The starting design is a helical minibinder of 87 residues, set against a DUF523 domain-containing protein from Eubacteriales.

Target: MRPVWLVSACLLGERCRYDGGHCYDPAVEELKKRADVVPVCPETLGGLEAPRAPSEIVGGTGADVWNGTAKVLDAEGRDRTQAFLTGAKKAMEICKRCGAHSALVKSNSPSCGYGTIYDGSFGDTKRGGNGVFTQLLLDRGVRVVCDGDAAVRR

Starting design: DPDDEKVQQVIRIMLIIIREMEQKIEEAKENGENPEDVIEEYIELFEAVRPILEHLLKQTNDPEIINILEYLLDILDKEIEEMKKKQ

Backbone model:
Amino acid sequence: MRPVWLVSACLLGERCRYDGGHCYDPAVEELKKRADVVPVCPETLGGLEAPRAPSEIVGGTGADVWNGTAKVLDAEGRDRTQAFLTGAKKAMEICKRCGAHSALVKSNSPSCGYGTIYDGSFGDTKRGGNGVFTQLLLDRGVRVVCDGDAAVRR
Amino acid sequence: DPDDEKVQQVIRIMLIIIREMEQKIEEAKENGENPEDVIEEYIELFEAVRPILEHLLKQTNDPEIINILEYLLDILDKEIEEMKKKQ
Repeated sequence: MRPVWLVSACLLGERCRYDGGHCYDPAVEELKKRADVVPVCPETLGGLEAPRAPSEIVGGTGADVWNGTAKVLDAEGRDRTQAFLTGAKKAMEICKRCGAHSALVKSNSPSCGYGTIYDGSFGDTKRGGNGVFTQLLLDRGVRVVCDGDAAVRR
Repeated sequence: DPDDEKVQQVIRIMLIIIREMEQKIEEAKENGENPEDVIEEYIELFEAVRPILEHLLKQTNDPEIINILEYLLDILDKEIEEMKKKQ
């Protein structure tokens, strides 16, 4: 049985990003040779449109959003925290039912960032930490690999 | 749970269909053939999956199963749209 990987949908070419675009990563073609891939976009699963105002985690990281000490705000000042939490939970339901134990996530995203995320200033600066969905994946024992990471090939 | 098992089966079928389509498109290119016939065949296969998903959606009240089925219908629409762009 081939392993199943969850993949941030924009890396597969889906136009679900905040700007209405995608960030297709040709490394997904190497992954498809050894795994079946299942696309998710936690932000649209949580009810957000594409395009939409960009969002950043304010006051912490994805872990802090789950703990209730940080929020997800968009560039227009709207609170998107519940949409991000709902979307992460729905994406996790898909992950479980498709039997995925690994995920390839989009770097720096407030949902999918792994190890690095934007810092909530909306000024193109970053901090260490994980996005809301990535933190849930890690807490559930799913292996997380970021786009551009050599581990995608393994 | 029988609803969960049906959902997992549909996911597997859709993954198999996608993988077979990609394989047949690659074979057509290697043979110097136009892949349009393969694409049309797989559009028809994906359209045949739609009533199965809609039927399952009508039979369930479980919010988690509804969420998965709606996700699968969205994936189906997007795959068909992408296939039509390649024609």

The binder lies on the target with its first and third helices. On helix 1, I11 rests against target R97 and C98, and L15 against the strand bearing D36 and V38. Binder D4, R19 and E22 form salt bridges with target R97, D36 and K32, respectively. Helix 3 sets E64, N67 and I68 along the target helix running from K90 to R97, while Y71 and I75 meet target P39 and K78 pairs with target E14.

All structures here are computer models, and their effects on binding are predicted, not measured. Each round makes substitutions in the binder and compares the variant with the working design, the best so far.

## Round 1: position 15

What does L15T do?

Result: It is predicted to be very harmful and is dropped. Leucine lies against target D36 and V38, whereas the threonine variant has no reliable pose. A shorter, more polar side chain probably covers this strand poorly.

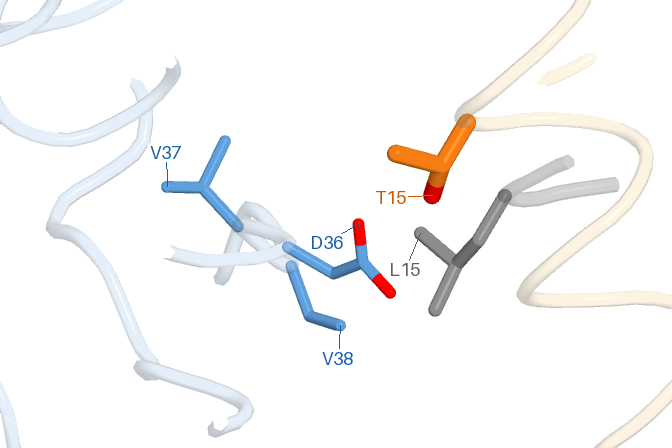
L15T near target D36, V37 and V38, with the old side chain gray, the new one orange and target residues blue. Here and below, any dashes link polar atoms that lie close in one sampled model; some don't hold up in repeat predictions, and the text doesn't count them.

## Round 2: positions 4 and 67

How do D4E and N67Y fare together?

Result: The variant ranks far lower and is set aside. D4 pairs with target R97 and N67 leans on target K90, but the variant cannot be placed with confidence. The longer acid, the bulky ring or both could be responsible.

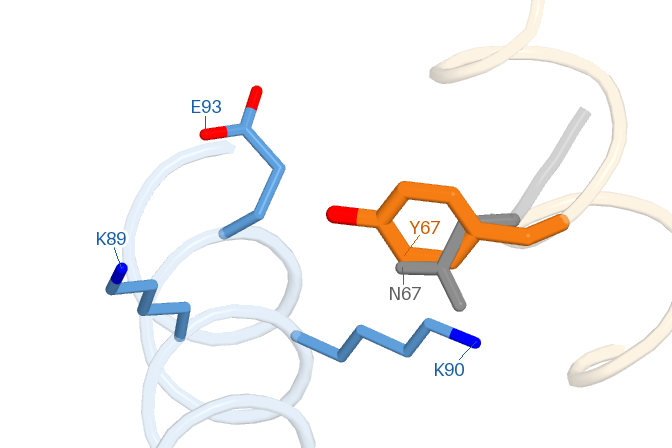
N67Y beside target K89, K90 and E93.

## Round 3: positions 64 and 75

What follows from E64Y with I75L?

Result: The pair is predicted to be strongly harmful, so the working design stands. E64 sits near the like charge of target E93 but also bridges to R97, and I75 touches target P39. The variant's pose is uncertain. Tyrosine would remove the salt bridge along with the repulsion, though leucine's different branching may matter too.

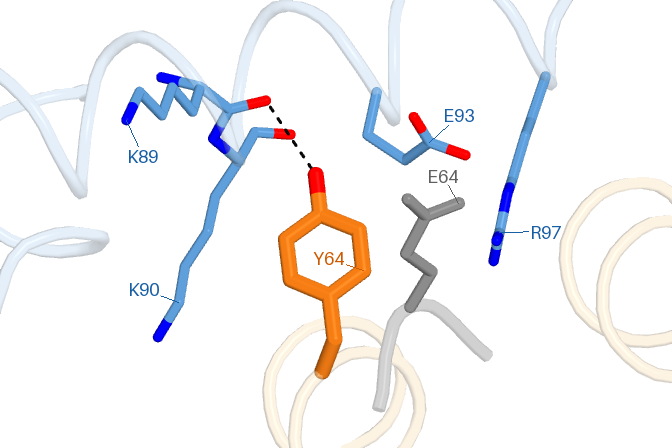
E64Y with target K89, K90, E93 and R97.

## Round 4: positions 4 and 19

What happens with D4N and R19Q?

Result: This variant ranks much lower and is discarded. D4 pairs with target R97, and R19 with target D36 despite the nearby positive R2. No dependable pose emerges with the neutral amides, plausibly because they cannot form salt bridges.

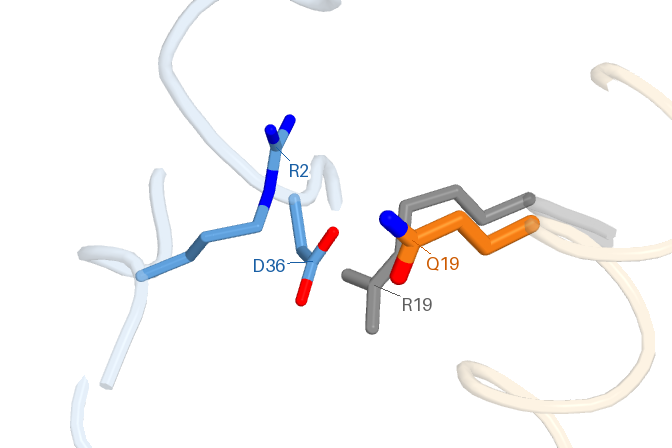
R19Q near target R2 and D36, with the variant laid onto the earlier design's pose.

## Round 5: positions 8 and 71

How does the design respond to Q8M and Y71M?

Result: The predicted effect is very harmful, and neither is kept. Q8 only grazes target R97, but Y71 contacts target V38, P39 and I94 and hydrogen-bonds to the P39 backbone. Methionine cannot donate that bond, which may help explain why the variant has no clear pose.

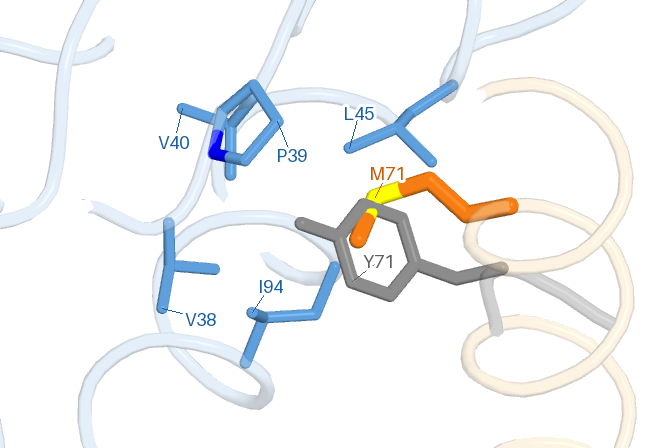
Y71M among target V38, P39, V40, L45 and I94.

## Round 6: positions 8 and 71

What about Q8E and Y71H?

Result: The variant ranks higher and becomes the working design. E8, like the glutamine, just brushes target R97. H71 keeps the hydrogen bond to the target P39 backbone and the contact with I94, and now lies against V40 instead of V38. A smaller ring that still donates a bond may fit better, but this round cannot divide the credit.

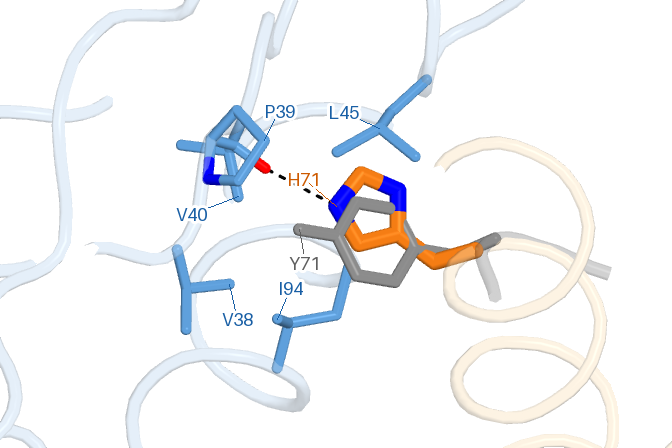
Y71H among target V38, P39, V40, L45 and I94.

## Round 7: position 65

What is the effect of I65L?

Result: It is predicted to be highly harmful and is not adopted. I65 has no consistent contact with the target. L65 skims target R97, and binder L15 gains a contact with target V4. These small additions do not explain the drop.

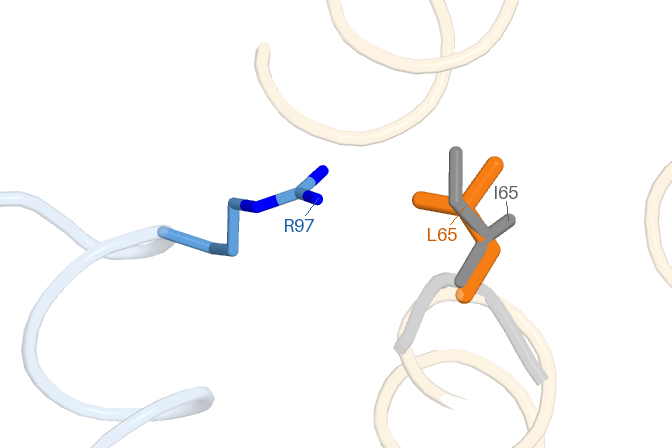
I65L near target R97.

## Round 8: position 4

How does D4E fare alone?

Result: It ranks far lower, so D4 stays. Glutamate keeps the salt bridge to target R97 and also lies against that residue, leaving no obvious cause in the contacts. Preserving a charge pair does not guarantee an equivalent design.

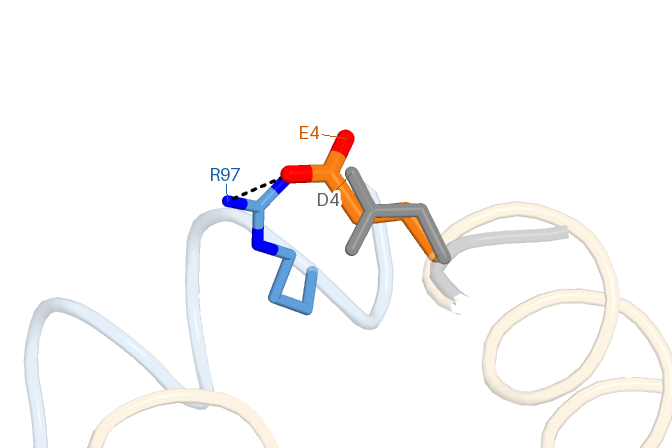
D4E beside target R97.

## Round 9: positions 23 and 75

What comes of Q23E with I75V?

Result: Together they are predicted to be very harmful, and both are dropped. Binder position 23 has no lasting target contact either way, and V75 touches target P39 as isoleucine does. The contacts leave the loss unexplained.

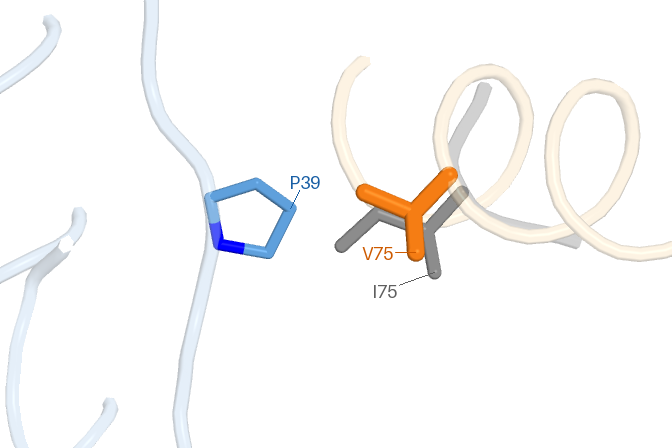
I75V beside target P39.

## Round 10: positions 12 and 15

What do R12V and L15M do?

Result: The variant ranks far below the working design and is discarded. Binder R12 lightly touches target M1, R2, V4 and C98, while L15 rests on D36 and V38. No trustworthy pose remains. Flexible methionine may lack leucine's fit, but the loss of arginine could also be the cause.

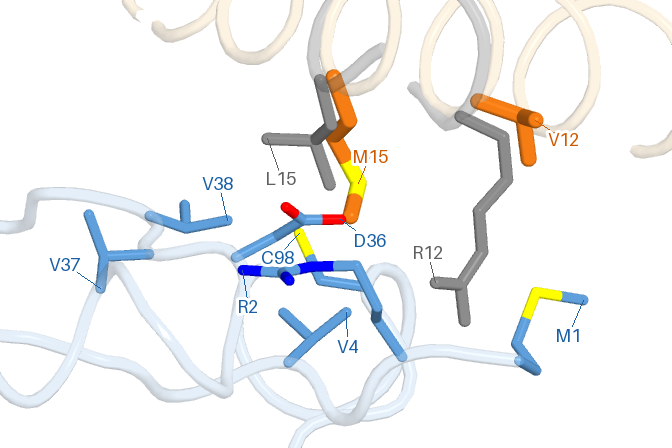
R12V and L15M near target M1, R2, V4, D36, V38 and C98, with the variant laid onto the earlier design's pose.

## Round 11: positions 12 and 74

How do R12Q and D74P compare with the working design?

Result: They rank much lower and are not kept. Binder R12 makes only glancing contacts and D74 lies near the like charge of target E14, yet replacing them leaves the pose unresolved. Proline lacks the backbone NH a helix needs and may distort helix 3, although its effect is not isolated.

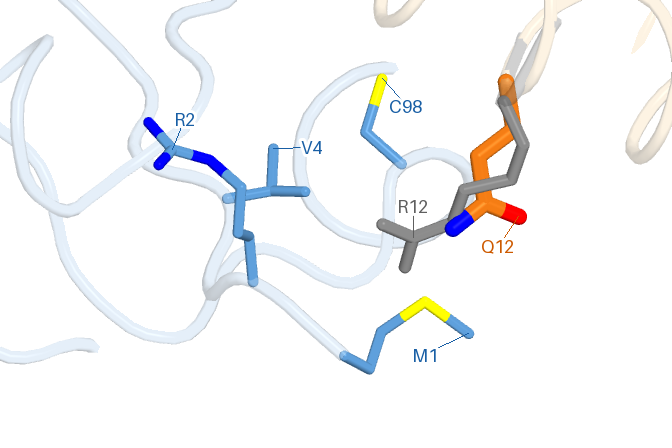
R12Q near target M1, R2, V4 and C98, with the variant laid onto the earlier design's pose.

## Round 12: position 71

What happens when H71Y restores the starting residue?

Result: The reversal is predicted to be strongly harmful, so H71 stays. Tyrosine still bonds to the target P39 backbone and trades the V40 contact for V38 and P39. However, binder N67 loses the hydrogen bonds it makes in the working design, to target E93 and the K90 backbone. The larger ring may seat helix 3 less well. With E8 unchanged, this points to histidine as a source of the gain in round 6.

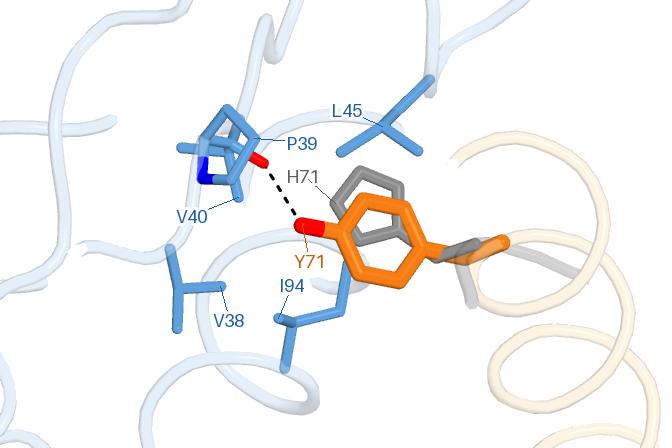
H71Y among target V38, P39, V40, L45 and I94.

## Round 13: positions 67 and 68

What is the outcome of N67V with I68R?

Result: The pair ranks far lower and is set aside. N67 hydrogen-bonds to target K90 and E93, and I68 nestles against target I94 and R97. The variant has no settled pose. Valine's side chain cannot make those bonds, and arginine would bring a long, positive group toward greasy I94 and positive R97. Either could account for the loss.

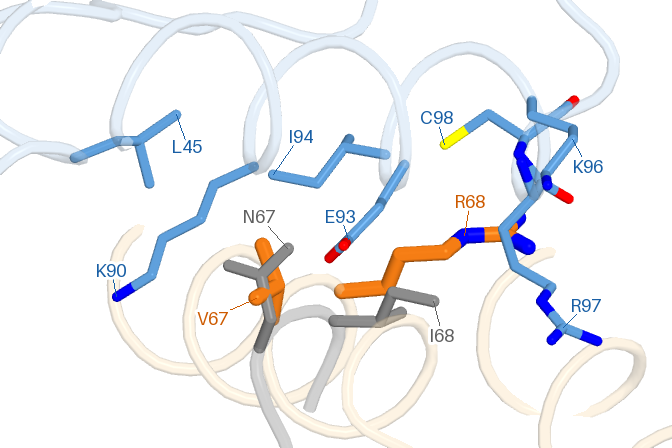
I68R and N67V near target K90, E93, I94 and R97, with the variant laid onto the earlier design's pose.

## Round 14: position 15

What does L15R do?

Result: It is predicted to be very harmful, and leucine remains. Arginine could in principle pair with target D36, but no convincing pose replaces leucine's contact with D36 and V38. Taken with the threonine and methionine variants, this suggests the site needs leucine's shape as well as its nonpolar character.

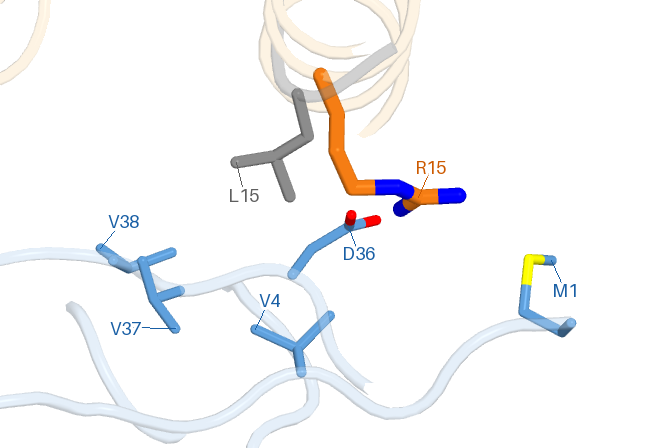
L15R near target M1, V4, D36, V37 and V38, with the variant laid onto the earlier design's pose.

## Round 15: positions 74 and 78

How do D74H and K78F fare?

Result: The variant ranks far higher and is the new working design. D74 places a negative charge near target E14, whereas H74 touches and hydrogen-bonds to it. F78 gives up lysine's salt bridge to E14 but lies across target G13 and E14. Relieving repulsion and covering this loop probably outweigh both the lost bridge and a new approach of binder K85 to the positive target R15. Neither substitution is tested alone.

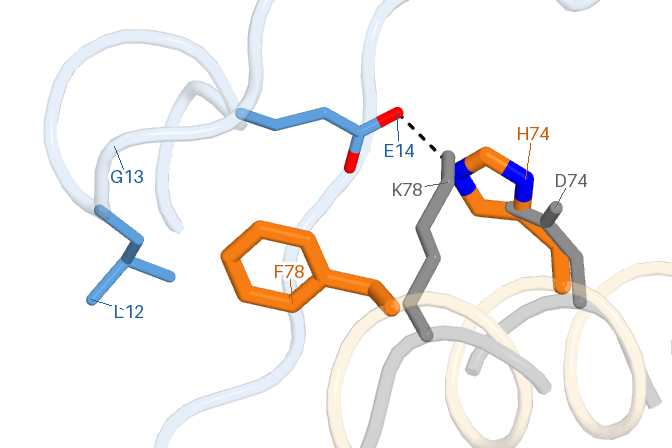
K78F and D74H beside target L12, G13 and E14.

## Round 16: positions 19 and 67

What follows from R19N and N67H?

Result: The combination is predicted to be highly harmful and is dropped. R19 bridges to target D36 and N67 bonds to target K90 and E93, while the variant cannot be positioned reliably. Asparagine lacks arginine's reach and charge, and histidine may not reproduce the amide's bonding geometry.

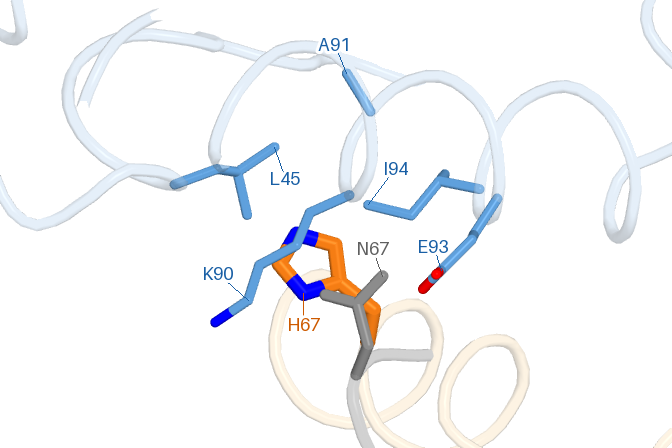
N67H near target L45, K90, A91, E93 and I94, with the variant laid onto the earlier design's pose.

## Round 17: position 68

What is the effect of I68V?

Result: It is predicted to be helpful and joins the working design. Valine keeps isoleucine's contacts with target I94 and R97, and binder E22 now also rests against target K32. A smaller nonpolar side chain may let the helices settle more comfortably.

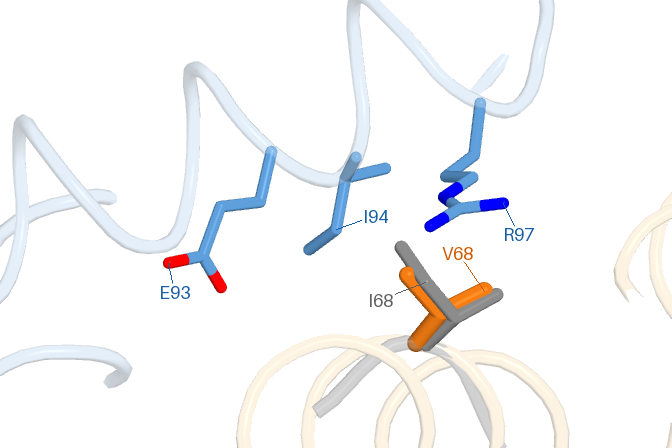
I68V beside target E93, I94 and R97.

## Round 18: position 11

How does I11T fare?

Result: It ranks lower, so I11 is retained. Isoleucine touches target R97 and C98, but threonine reaches only C98, and binder E22 loses its close packing with target K32. The smaller, polar residue seems to fill this spot less well.

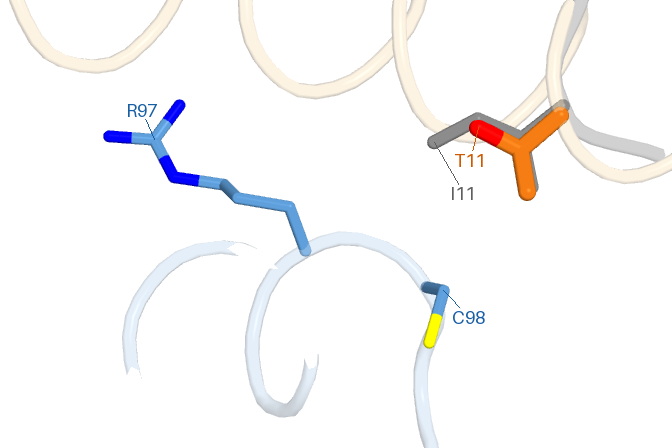
I11T beside target R97 and C98.

## The resulting design

The best design carries Q8E, I68V, Y71H, D74H and K78F. It ranks far higher than the start, and its interface is predicted with confidence.

Final design: DPDDEKVEQVIRIMLIIIREMEQKIEEAKENGENPEDVIEEYIELFEAVRPILEHLLKQTNDPEIINVLEHLLHILDFEIEEMKKKQ

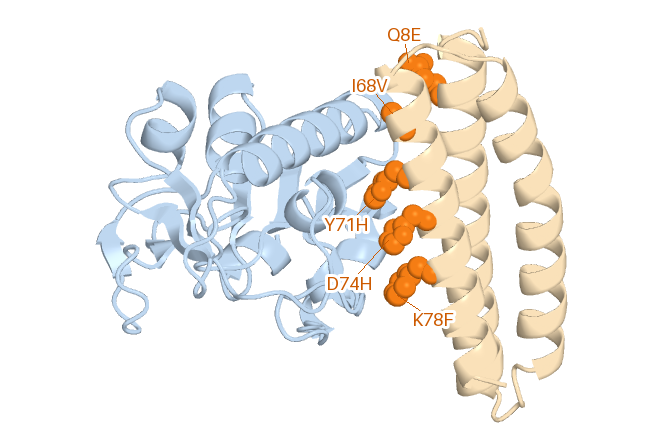
The final complex, with the target pale blue, the binder pale orange and side chains that differ from the start as orange spheres.

## What this target wants

On helix 1, the predictions favor nonpolar side chains of the right shape: I11 against target R97 and C98, and L15 against target V4, D36 and V38. Around them, binder D4, R19 and E22 supply charges opposite to target R97, D36 and K32.

On helix 3, they favor a small nonpolar V68 against target I94 and R97, and the compact ring of H71 bonding to the target P39 backbone. The best model also retains E64 paired with target R97, the amide of N67 bonding to target K90 and E93, and I75 on target P39, though these three were changed only alongside other residues. At the target's G13–E14 loop, hydrogen-bonding H74 and aromatic F78 are favored as a pair.

The predictions argue against polar or charged replacements at binder position 15, threonine at 11, tyrosine at 71 and probably an acid facing target E14. Even conservative substitutions need checking, since D4E and I65L are both predicted to be very harmful without any evident loss of contact.